Swaps in a small binder for a lectin-related protein from Fusarium oxysporum

The target is a protein related to Agaricus bisporus lectin, from Fusarium oxysporum; the sequence shown may be one domain of it.

Target sequence: MPYTVKVRVYQTNQNAYFHVVEKACWHYTDGCEWTEQNGVLSLYMGDSGTAGLLRFKNEQGKEAFSVTLGVHMYKPWVDIITGLADNITGVQSLPEYYGETTDKTKRRESQKTEQTVLNIDRRNISAKYRVKEGEKLELDIIIG

Starting binder sequence: MVIEEQLKKFNKEDILEKEVIEEPDGTILILKLKDYGVRIKISRKDGKIELTQEIKPPDDEEYR

Predicted structure:
Amino acid sequence: MPYTVKVRVYQTNQNAYFHVVEKACWHYTDGCEWTEQNGVLSLYMGDSGTAGLLRFKNEQGKEAFSVTLGVHMYKPWVDIITGLADNITGVQSLPEYYGETTDKTKRRESQKTEQTVLNIDRRNISAKYRVKEGEKLELDIIIG
Amino acid sequence: MVIEEQLKKFNKEDILEKEVIEEPDGTILILKLKDYGVRIKISRKDGKIELTQEIKPPDDEEYR
Repeated sequence: MPYTVKVRVYQTNQNAYFHVVEKACWHYTDGCEWTEQNGVLSLYMGDSGTAGLLRFKNEQGKEAFSVTLGVHMYKPWVDIITGLADNITGVQSLPEYYGETTDKTKRRESQKTEQTVLNIDRRNISAKYRVKEGEKLELDIIIG
Repeated sequence: MVIEEQLKKFNKEDILEKEVIEEPDGTILILKLKDYGVRIKISRKDGKIELTQEIKPPDDEEYR
């Protein structure tokens, strides 16, 4: 059963010039795909057990953060990691969410539908599902 | 070189197979690793490098 997540990104302060540098997918045979139209990102997931990751960097490139989102046991989840070094990419991060006993696996299994984390500049990075029921989901990412 | 930068993010011993496909709008790097496959499309958007990546593990229905 496929799921979609429409992702909207809001930057609420001046000088928070983050942009997406990576769109990554973790999927089995049913597929997963990022698309973008009119500034809105959409994640297609062919079935539960699928995830996507967005990696953001600011204009100066001094910090990265990631927002990982997916469906686990037919419920949406989201996770935020800040303070990423430039060499920590989604290809390295996503598999850790599906490791046997990692902290990231526990975060996926917690099925949280919202999270707020401070980055290294004490900026609030938040993600919250606006629509968290059904198969047509909506997620807001707010960069404070 | 962007391909070399992506390859440096993996241990050489973990790469079982590597394929590079050049296309008019970007470069595709396909890696077979021990536990999963990775397909990386390296493209340009508004003069900036953008990565689109797929990670496909072996089938494991317990994680669905």

Structures and outcomes alike are computed, not measured: each effect comes from comparing how a structure prediction model rates the interface with and without the swap, and whether any of these designs really binds is unknown.

1. Does F10M leave binding unchanged?
Result: Yes, predicted binding is about the same, so the baseline stays as it is. Phe10 sits in a binder loop and rests against the target's Val91. With Met10 the model settles on no clear placement, so the new contacts can't be read. Methionine is also hydrophobic, which may be why little changes.

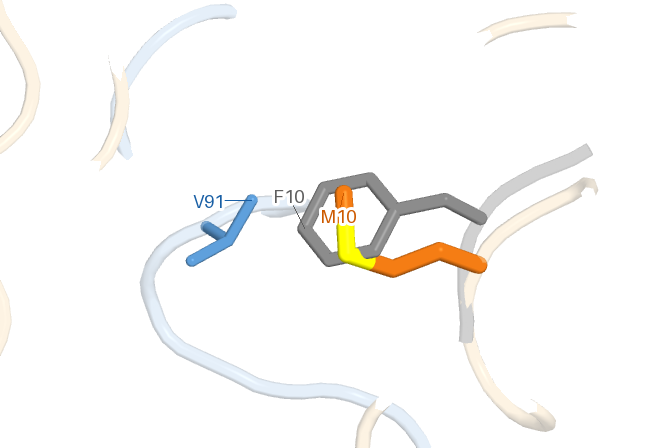
Close-up of F10M, with the old side chain in gray, the new one in orange and the target's Val91 in blue. Here and below, any dashes link polar atoms that lie close in one sampled model; the text counts only contacts that most of the models share.

2. Should K9Y/K48Q go into the affinity-maturation round?
Result: Optional; predicted binding seems unaffected, and the baseline is kept. Lys9, on the binder's first helix, lies against the target's Thr89 with its positive charge near the target's Arg55. Tyr9 drops that charge and touches target Asn87, Thr89 and Gln92. On strand 4, Gln48 keeps Lys48's contact with target His19 and adds a hydrogen bond. These contacts look richer, yet they bring no predicted gain, and nothing in them explains why.

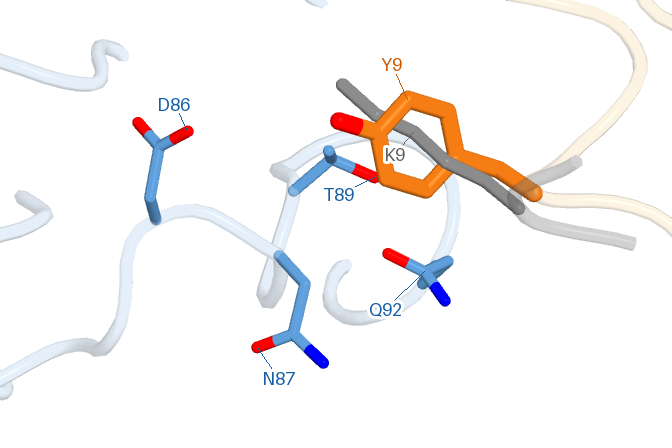
Close-up of K9Y with the target's Asp86, Asn87, Thr89 and Gln92.

3. Would the I55V variant be preferred over the baseline for engaging the target?
Result: No, the baseline is predicted to bind better, and it remains. Ile55, on strand 4, packs against target Trp26, Val91, Leu94 and Pro95, while its backbone pairs with target Cys25 and His27. The valine version has no dependable modelled position. Valine is slightly smaller, so it probably fills this greasy pocket less well.

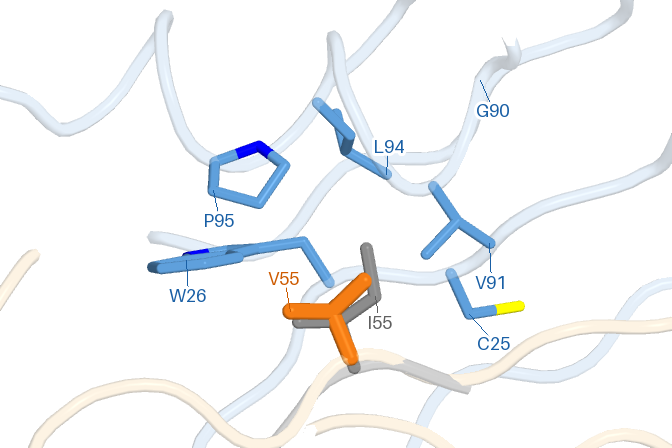
Close-up of I55V with the target's Cys25, Trp26, Gly90, Val91, Leu94 and Pro95.

4. What's the effect of K48H/D59N on binding to the target?
Result: Neutral, by prediction; the baseline carries on. Lys48 leans on target His19 from strand 4, and Asp59, in a loop, only grazes target Tyr28 and Thr29. The model is unsure how the double variant docks, so the new contacts are unknown. Neither starting side chain has a strong partner here, which may be why replacing both costs little.

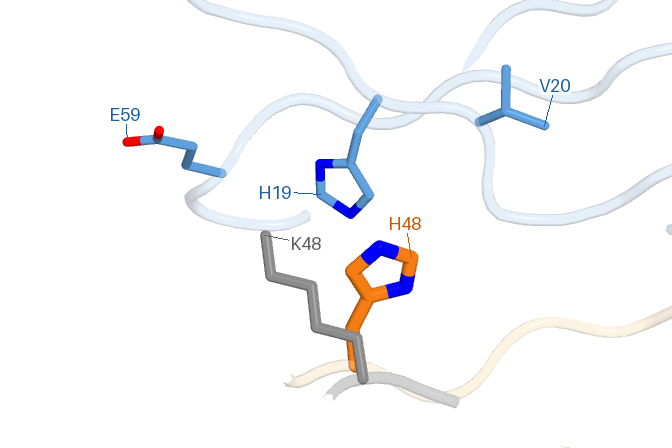
Close-up of K48H with the target's His19, Val20 and Glu59.

5. If L51M/K56L were made, would you call the result a stronger or weaker binder?
Result: Weaker, by prediction, so the baseline is unchanged. Both residues are on strand 4. Leu51 pairs through its backbone with target Val21 and Lys23 and covers target Glu22; Lys56 lies along target His27. The variant's pose is too uncertain to show what replaces these contacts, and the pair can't be split to say which swap does the harm.

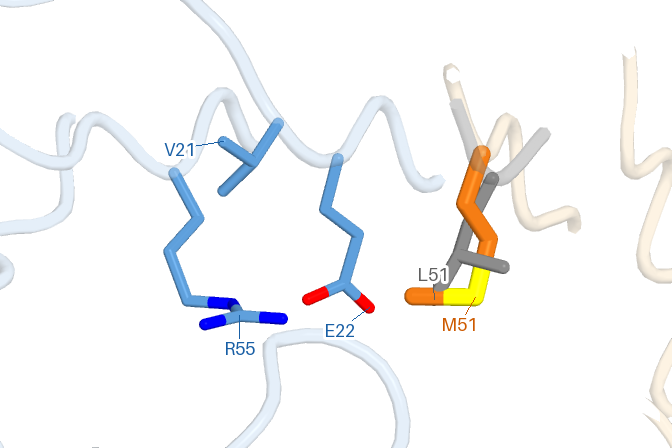
Close-up of L51M with the target's Val21, Glu22 and Arg55.

6. Does E50K make the binder–target association less stable?
Result: Yes, the association is predicted to become less stable, and the baseline stands. Glu50, on strand 4, forms a salt bridge with the target's Lys23. Lysine reverses the charge, which would set two positive groups near each other. That repulsion is the likely reason, though the model offers no reliable pose to confirm it.

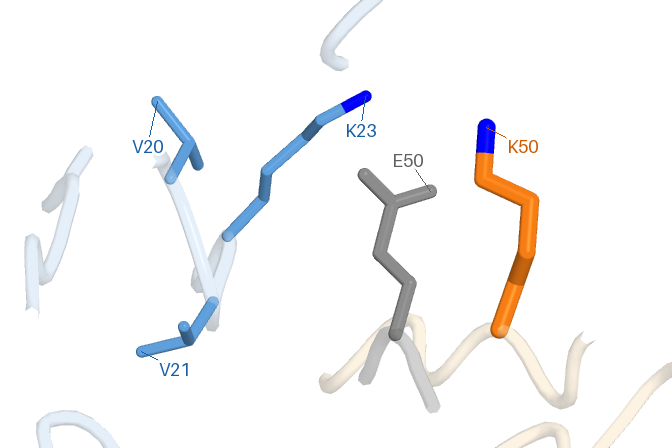
Close-up of E50K with the target's Val20, Val21 and Lys23.

7. Does F10L/E54K leave binding unchanged?
Result: No, predicted binding goes down, and the baseline is retained. Phe10 covers target Val91; Glu54, on strand 4, sits at the margin of target Cys25 and His27. No trustworthy arrangement emerges for the variant. F10M alone made little difference, so E54K may be the costlier half, but this round doesn't separate them.

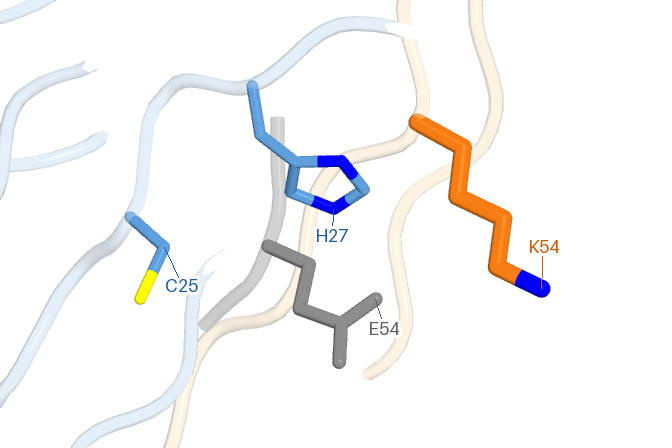
Close-up of E54K, the variant laid onto the earlier design's pose, with the target's Cys25 and His27.

8. Should D59I/R64S go into the affinity-maturation round?
Result: Optional; predicted binding seems unaffected, and the baseline stays. Arg64, near the binder's tail, bridges target Asp30 and Asp47 and also makes backbone hydrogen bonds to target Ser48 and Gly49. Ser64 holds none of these steadily, and the nearby Tyr63 lets go of target Tyr98. Meanwhile Ile59 gains packing on target Thr29, where Asp59 had only a marginal touch. That new contact may offset part of the loss.

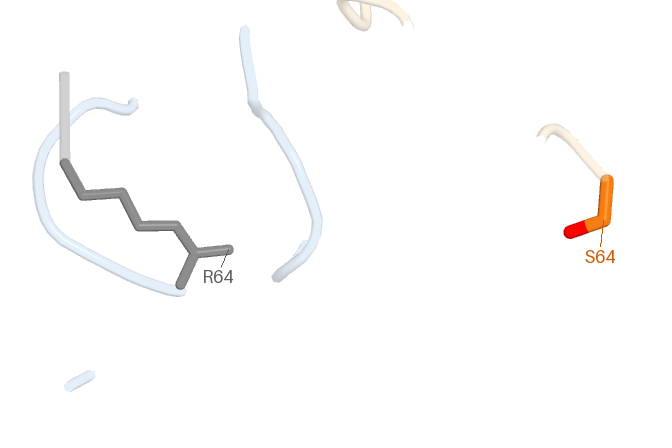
Close-up of R64S, the old binder laid onto the new pose, with no target residue close enough to be drawn.

9. Would the P57D variant be preferred over the baseline for engaging the target?
Result: No, the baseline is predicted to bind better and is kept. Pro57, in the loop after strand 4, packs on target Trp26, His27 and Tyr28. The aspartate variant can't be placed with any certainty. A charged side chain probably suits this aromatic surface poorly.

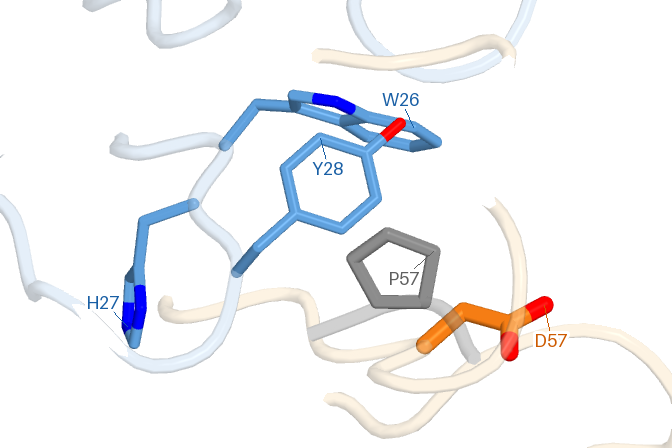
Close-up of P57D, the variant laid onto the earlier design's pose, with the target's Trp26, His27 and Tyr28.

10. What's the effect of E50I/L51F on binding to the target?
Result: Negative, by prediction; the baseline is not replaced. Ile50 can't form Glu50's salt bridge with target Lys23, and Phe51 is bulkier than the leucine that covers target Glu22. The lost charge pairing may contribute, but the modelled pose is too doubtful to read, and the two swaps come as a pair.

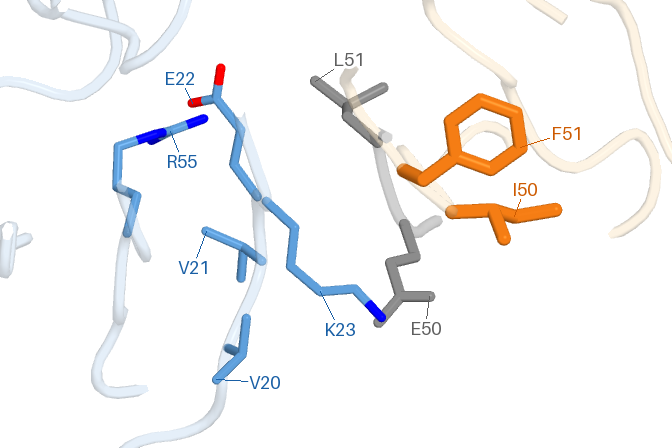
Close-up of L51F and E50I with the target's Val20, Val21, Glu22, Lys23 and Arg55.

11. If K48Q/E50Y were made, would you call the result a stronger or weaker binder?
Result: Weaker, by prediction, and the baseline goes forward. Lys48 touches target His19, and Glu50 bridges target Lys23. Tyrosine has no negative charge to keep that bridge. K48Q was tolerated alongside K9Y, which points suspicion at E50Y without proving it. The variant's contacts are not resolved well enough to help.

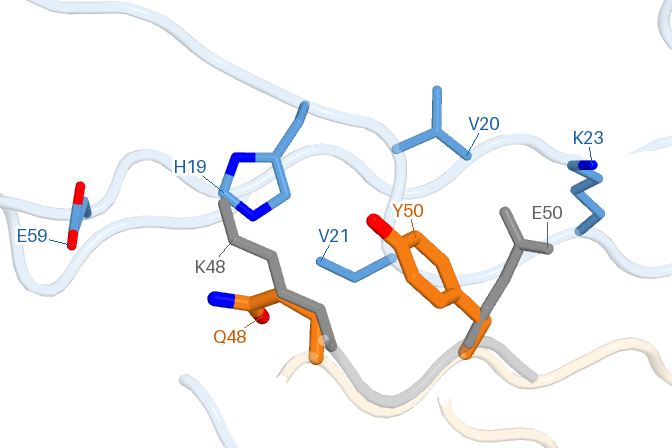
Close-up of E50Y and K48Q with the target's His19, Val20, Val21, Lys23 and Glu59.

12. Does I49W make the binder–target association less stable?
Result: Yes, it is predicted to become less stable, so the baseline holds. Ile49, on strand 4, has only a fleeting touch with target Val21, so lost contacts don't explain the drop. Tryptophan is far larger than isoleucine and may disturb its surroundings, but there is no firm pose to check.

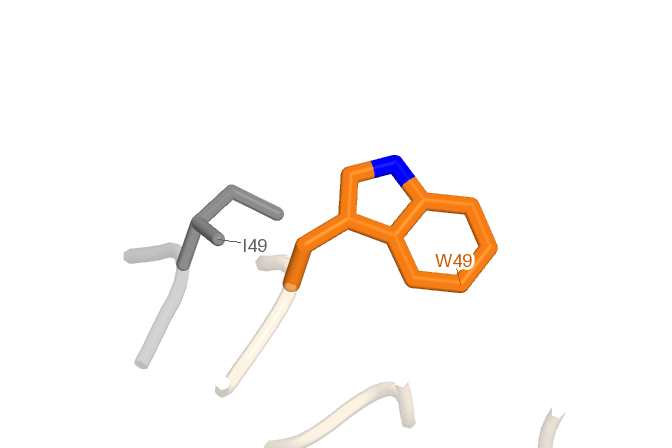
Close-up of I49W, with no target residue close enough to be drawn.

13. Does P57A/E61S leave binding unchanged?
Result: No, predicted binding goes up, and this double variant becomes the new baseline. Ala57 still packs on target Trp26 and Tyr28, and its backbone now hydrogen-bonds with target His27. Proline lacks the backbone hydrogen that other residues have, so removing it may free this position to pair. Ser61 barely reaches target Tyr28, while Tyr63 gains a contact with target Gly49. The two swaps share the credit.

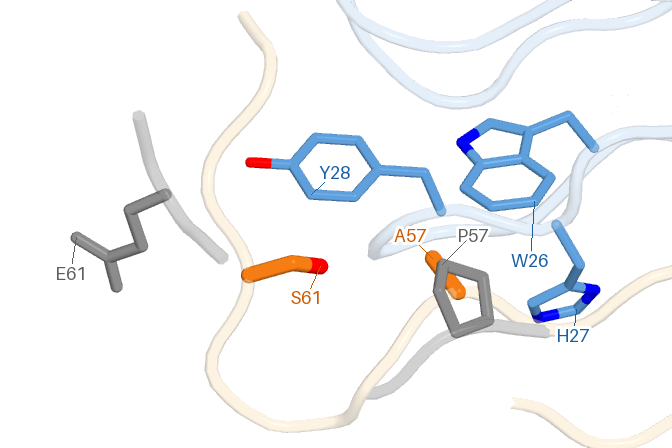
Close-up of P57A and E61S with the target's Trp26, His27 and Tyr28.

14. Should Q53A go into the affinity-maturation round?
Result: Yes; it seems to boost binding by a large margin in the prediction, and it becomes the baseline. Gln53, mid-strand 4, hydrogen-bonds to target Glu22 and packs on target Glu22, Ala24 and Val91. Ala53 gives up the side-chain bond and most of that packing, keeping target Ala24 and the backbone pairing with target Lys23 and Cys25. Fewer contacts score better here, perhaps because a small, nonpolar side chain is easier to bury.

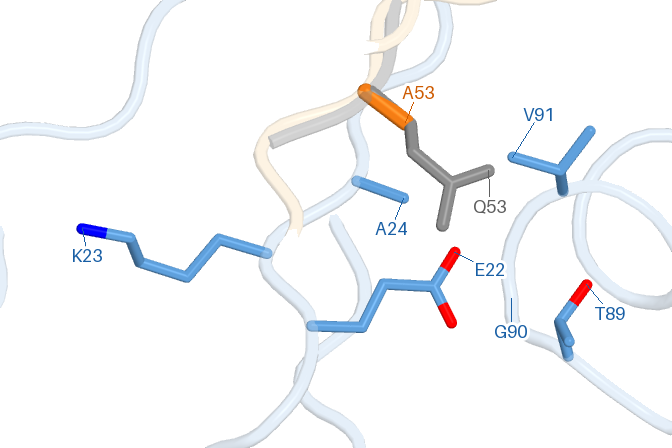
Close-up of Q53A with the target's Glu22, Lys23, Ala24, Thr89, Gly90 and Val91.

15. Would the L51R variant be preferred over the baseline for engaging the target?
Result: No, the baseline is predicted to bind better and stays. Arg51 keeps the backbone pairing with target Val21 and Lys23 and the packing on target Glu22. It also brings a positive charge close to target Arg55, and binder Lys45 now sits near target Lys23. Like charges are the probable cost, not outweighed by Arg64's new salt bridge with target Asp47 or Tyr63's backbone bond with target Gly49.

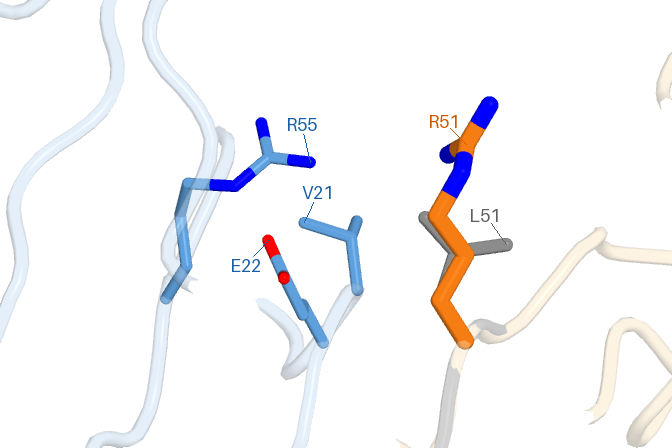
Close-up of L51R with the target's Val21, Glu22 and Arg55.

16. What's the effect of I55N/A57Q on binding to the target?
Result: Negative, by prediction, so the baseline remains. Asn55 keeps its backbone pairing and its packing on target Trp26 and Pro95, but loses target Val91 and Leu94. Gln57 keeps all of Ala57's contacts. Phe10 and Val38 also leave target Val91, though Ala53 now reaches it. A polar asparagine in a greasy pocket is the likelier fault, but the swaps are not tested apart.

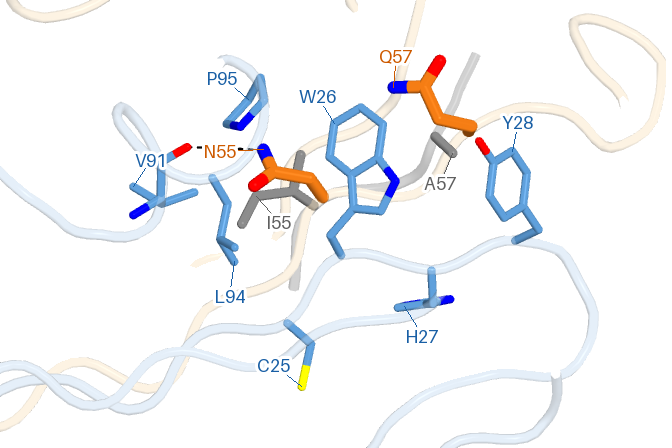
Close-up of I55N and A57Q with the target's Cys25, Trp26, His27, Tyr28, Val91, Leu94 and Pro95.

17. If K48E/R64K were made, would you call the result a stronger or weaker binder?
Result: Stronger, by prediction, and this variant becomes the baseline. Glu48 stays on target His19, hydrogen-bonds to it and adds a salt bridge with target Lys57. Lys64 keeps the backbone bonds to target Ser48 and Met73 and adds a salt bridge with target Asp47. These opposite-charge pairs probably outweigh the salt bridges that Lys45 and Glu50 lose with target Glu36 and Lys23. Which swap matters more is unresolved.

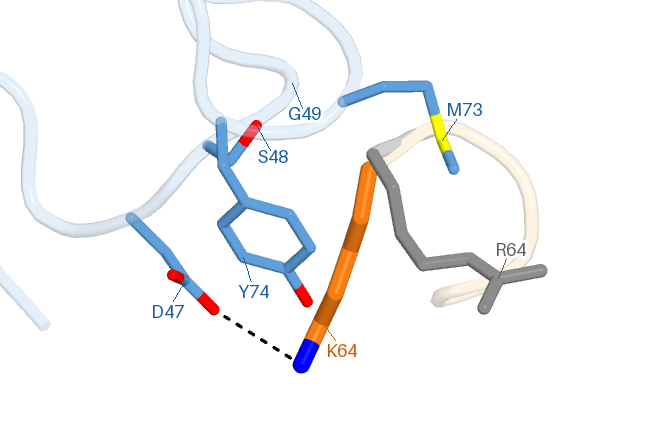
Close-up of R64K with the target's Asp47, Ser48, Gly49, Met73 and Tyr74.

18. Does A57P make the binder–target association less stable?
Result: Yes, it is predicted to become less stable, and the baseline is kept. Pro57 packs on target Trp26 and His27 but loses target Tyr28 and the backbone bond with target His27. Proline's missing backbone hydrogen plausibly accounts for this. Glu48 also drops its salt bridge with target Lys57, while Lys45 regains target Glu36 and Val38 regains target Val91.

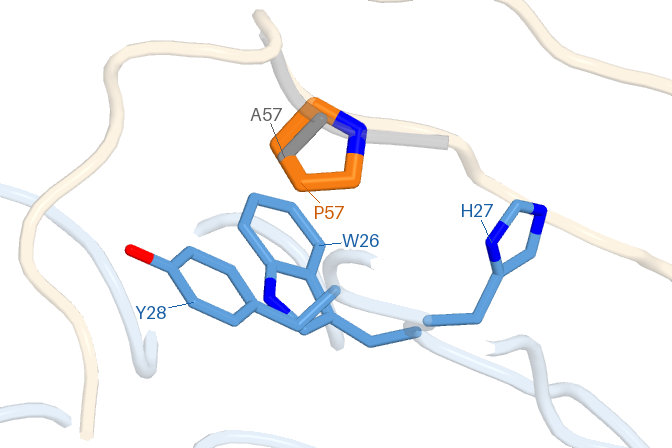
Close-up of A57P with the target's Trp26, His27 and Tyr28.

19. Does L51I/D59W leave binding unchanged?
Result: No, predicted binding goes down sharply, and the baseline stays. Ile51 preserves every contact of Leu51. Trp59 finds no steady partner, whereas Asp59 packs on target Thr29, and Glu48 loses both its packing on target His19 and its salt bridge with target Lys57. The bulky tryptophan may be the larger problem, but the two swaps are not separated.

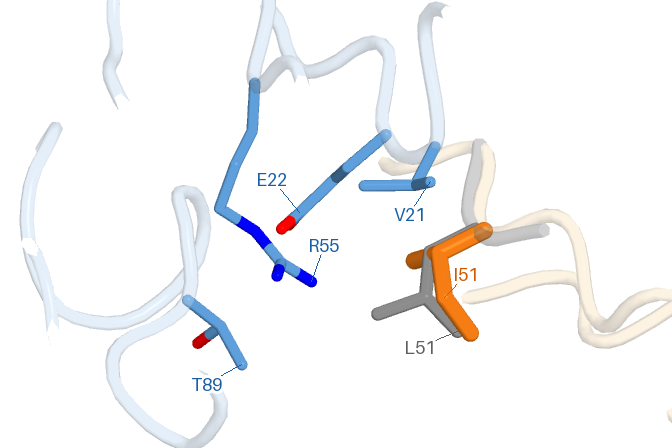
Close-up of L51I with the target's Val21, Glu22, Arg55 and Thr89.

The overall best is the design from round 17, which carries K48E, Q53A, P57A, E61S and R64K and is predicted to bind far better than the start.

Final binder sequence: MVIEEQLKKFNKEDILEKEVIEEPDGTILILKLKDYGVRIKISRKDGEIELTAEIKAPDDSEYK

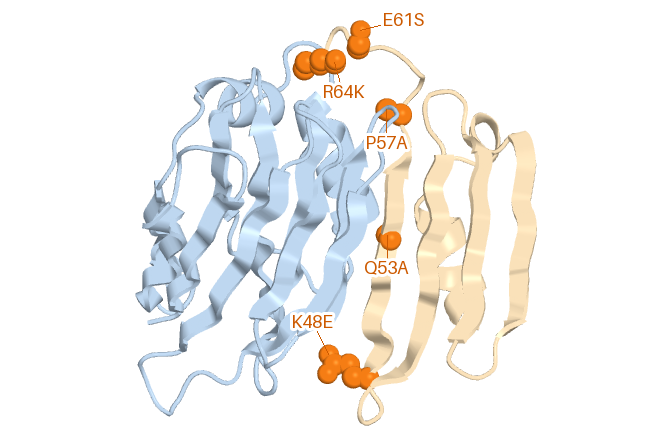
The whole final complex, target in pale blue and binder in pale orange, with the side chains that differ from the start shown as orange spheres.

What this target wants from a binder

The predictions favor a strand that pairs, backbone to backbone, with target residues 21 to 27, carrying side chains matched to each spot. Position 55 wants isoleucine against target Trp26, Leu94 and Pro95; even valine is predicted to be worse. Position 53 wants something small, and alanine clearly beats glutamine. Position 57 favors alanine, with its backbone free to bond to target His27: restoring proline alone is unfavorable, and so was aspartate in the original design.

Position 51 favors leucine. Arginine alone is worse, and methionine, phenylalanine and isoleucine all fare worse, though each was tried with a second swap. Position 48 tolerates lysine, glutamine or histidine, but glutamate, which can pair with target Lys57, appears in the best design; its gain is shared with lysine at 64, facing target Asp47. Glutamate at 50 is the safer choice, since lysine alone is worse, even though its salt bridge is absent from the best design. Position 10 accepts phenylalanine or methionine over target Val91.

What to avoid is added positive charge near target Lys23 and Arg55, polar groups in the pocket around residue 55, and tryptophan at 49. Tryptophan at 59 is also suspect, though it was tried only in company. Above all, a longer list of contacts is not in itself a better design: the largest predicted gain from a single swap came from giving some up.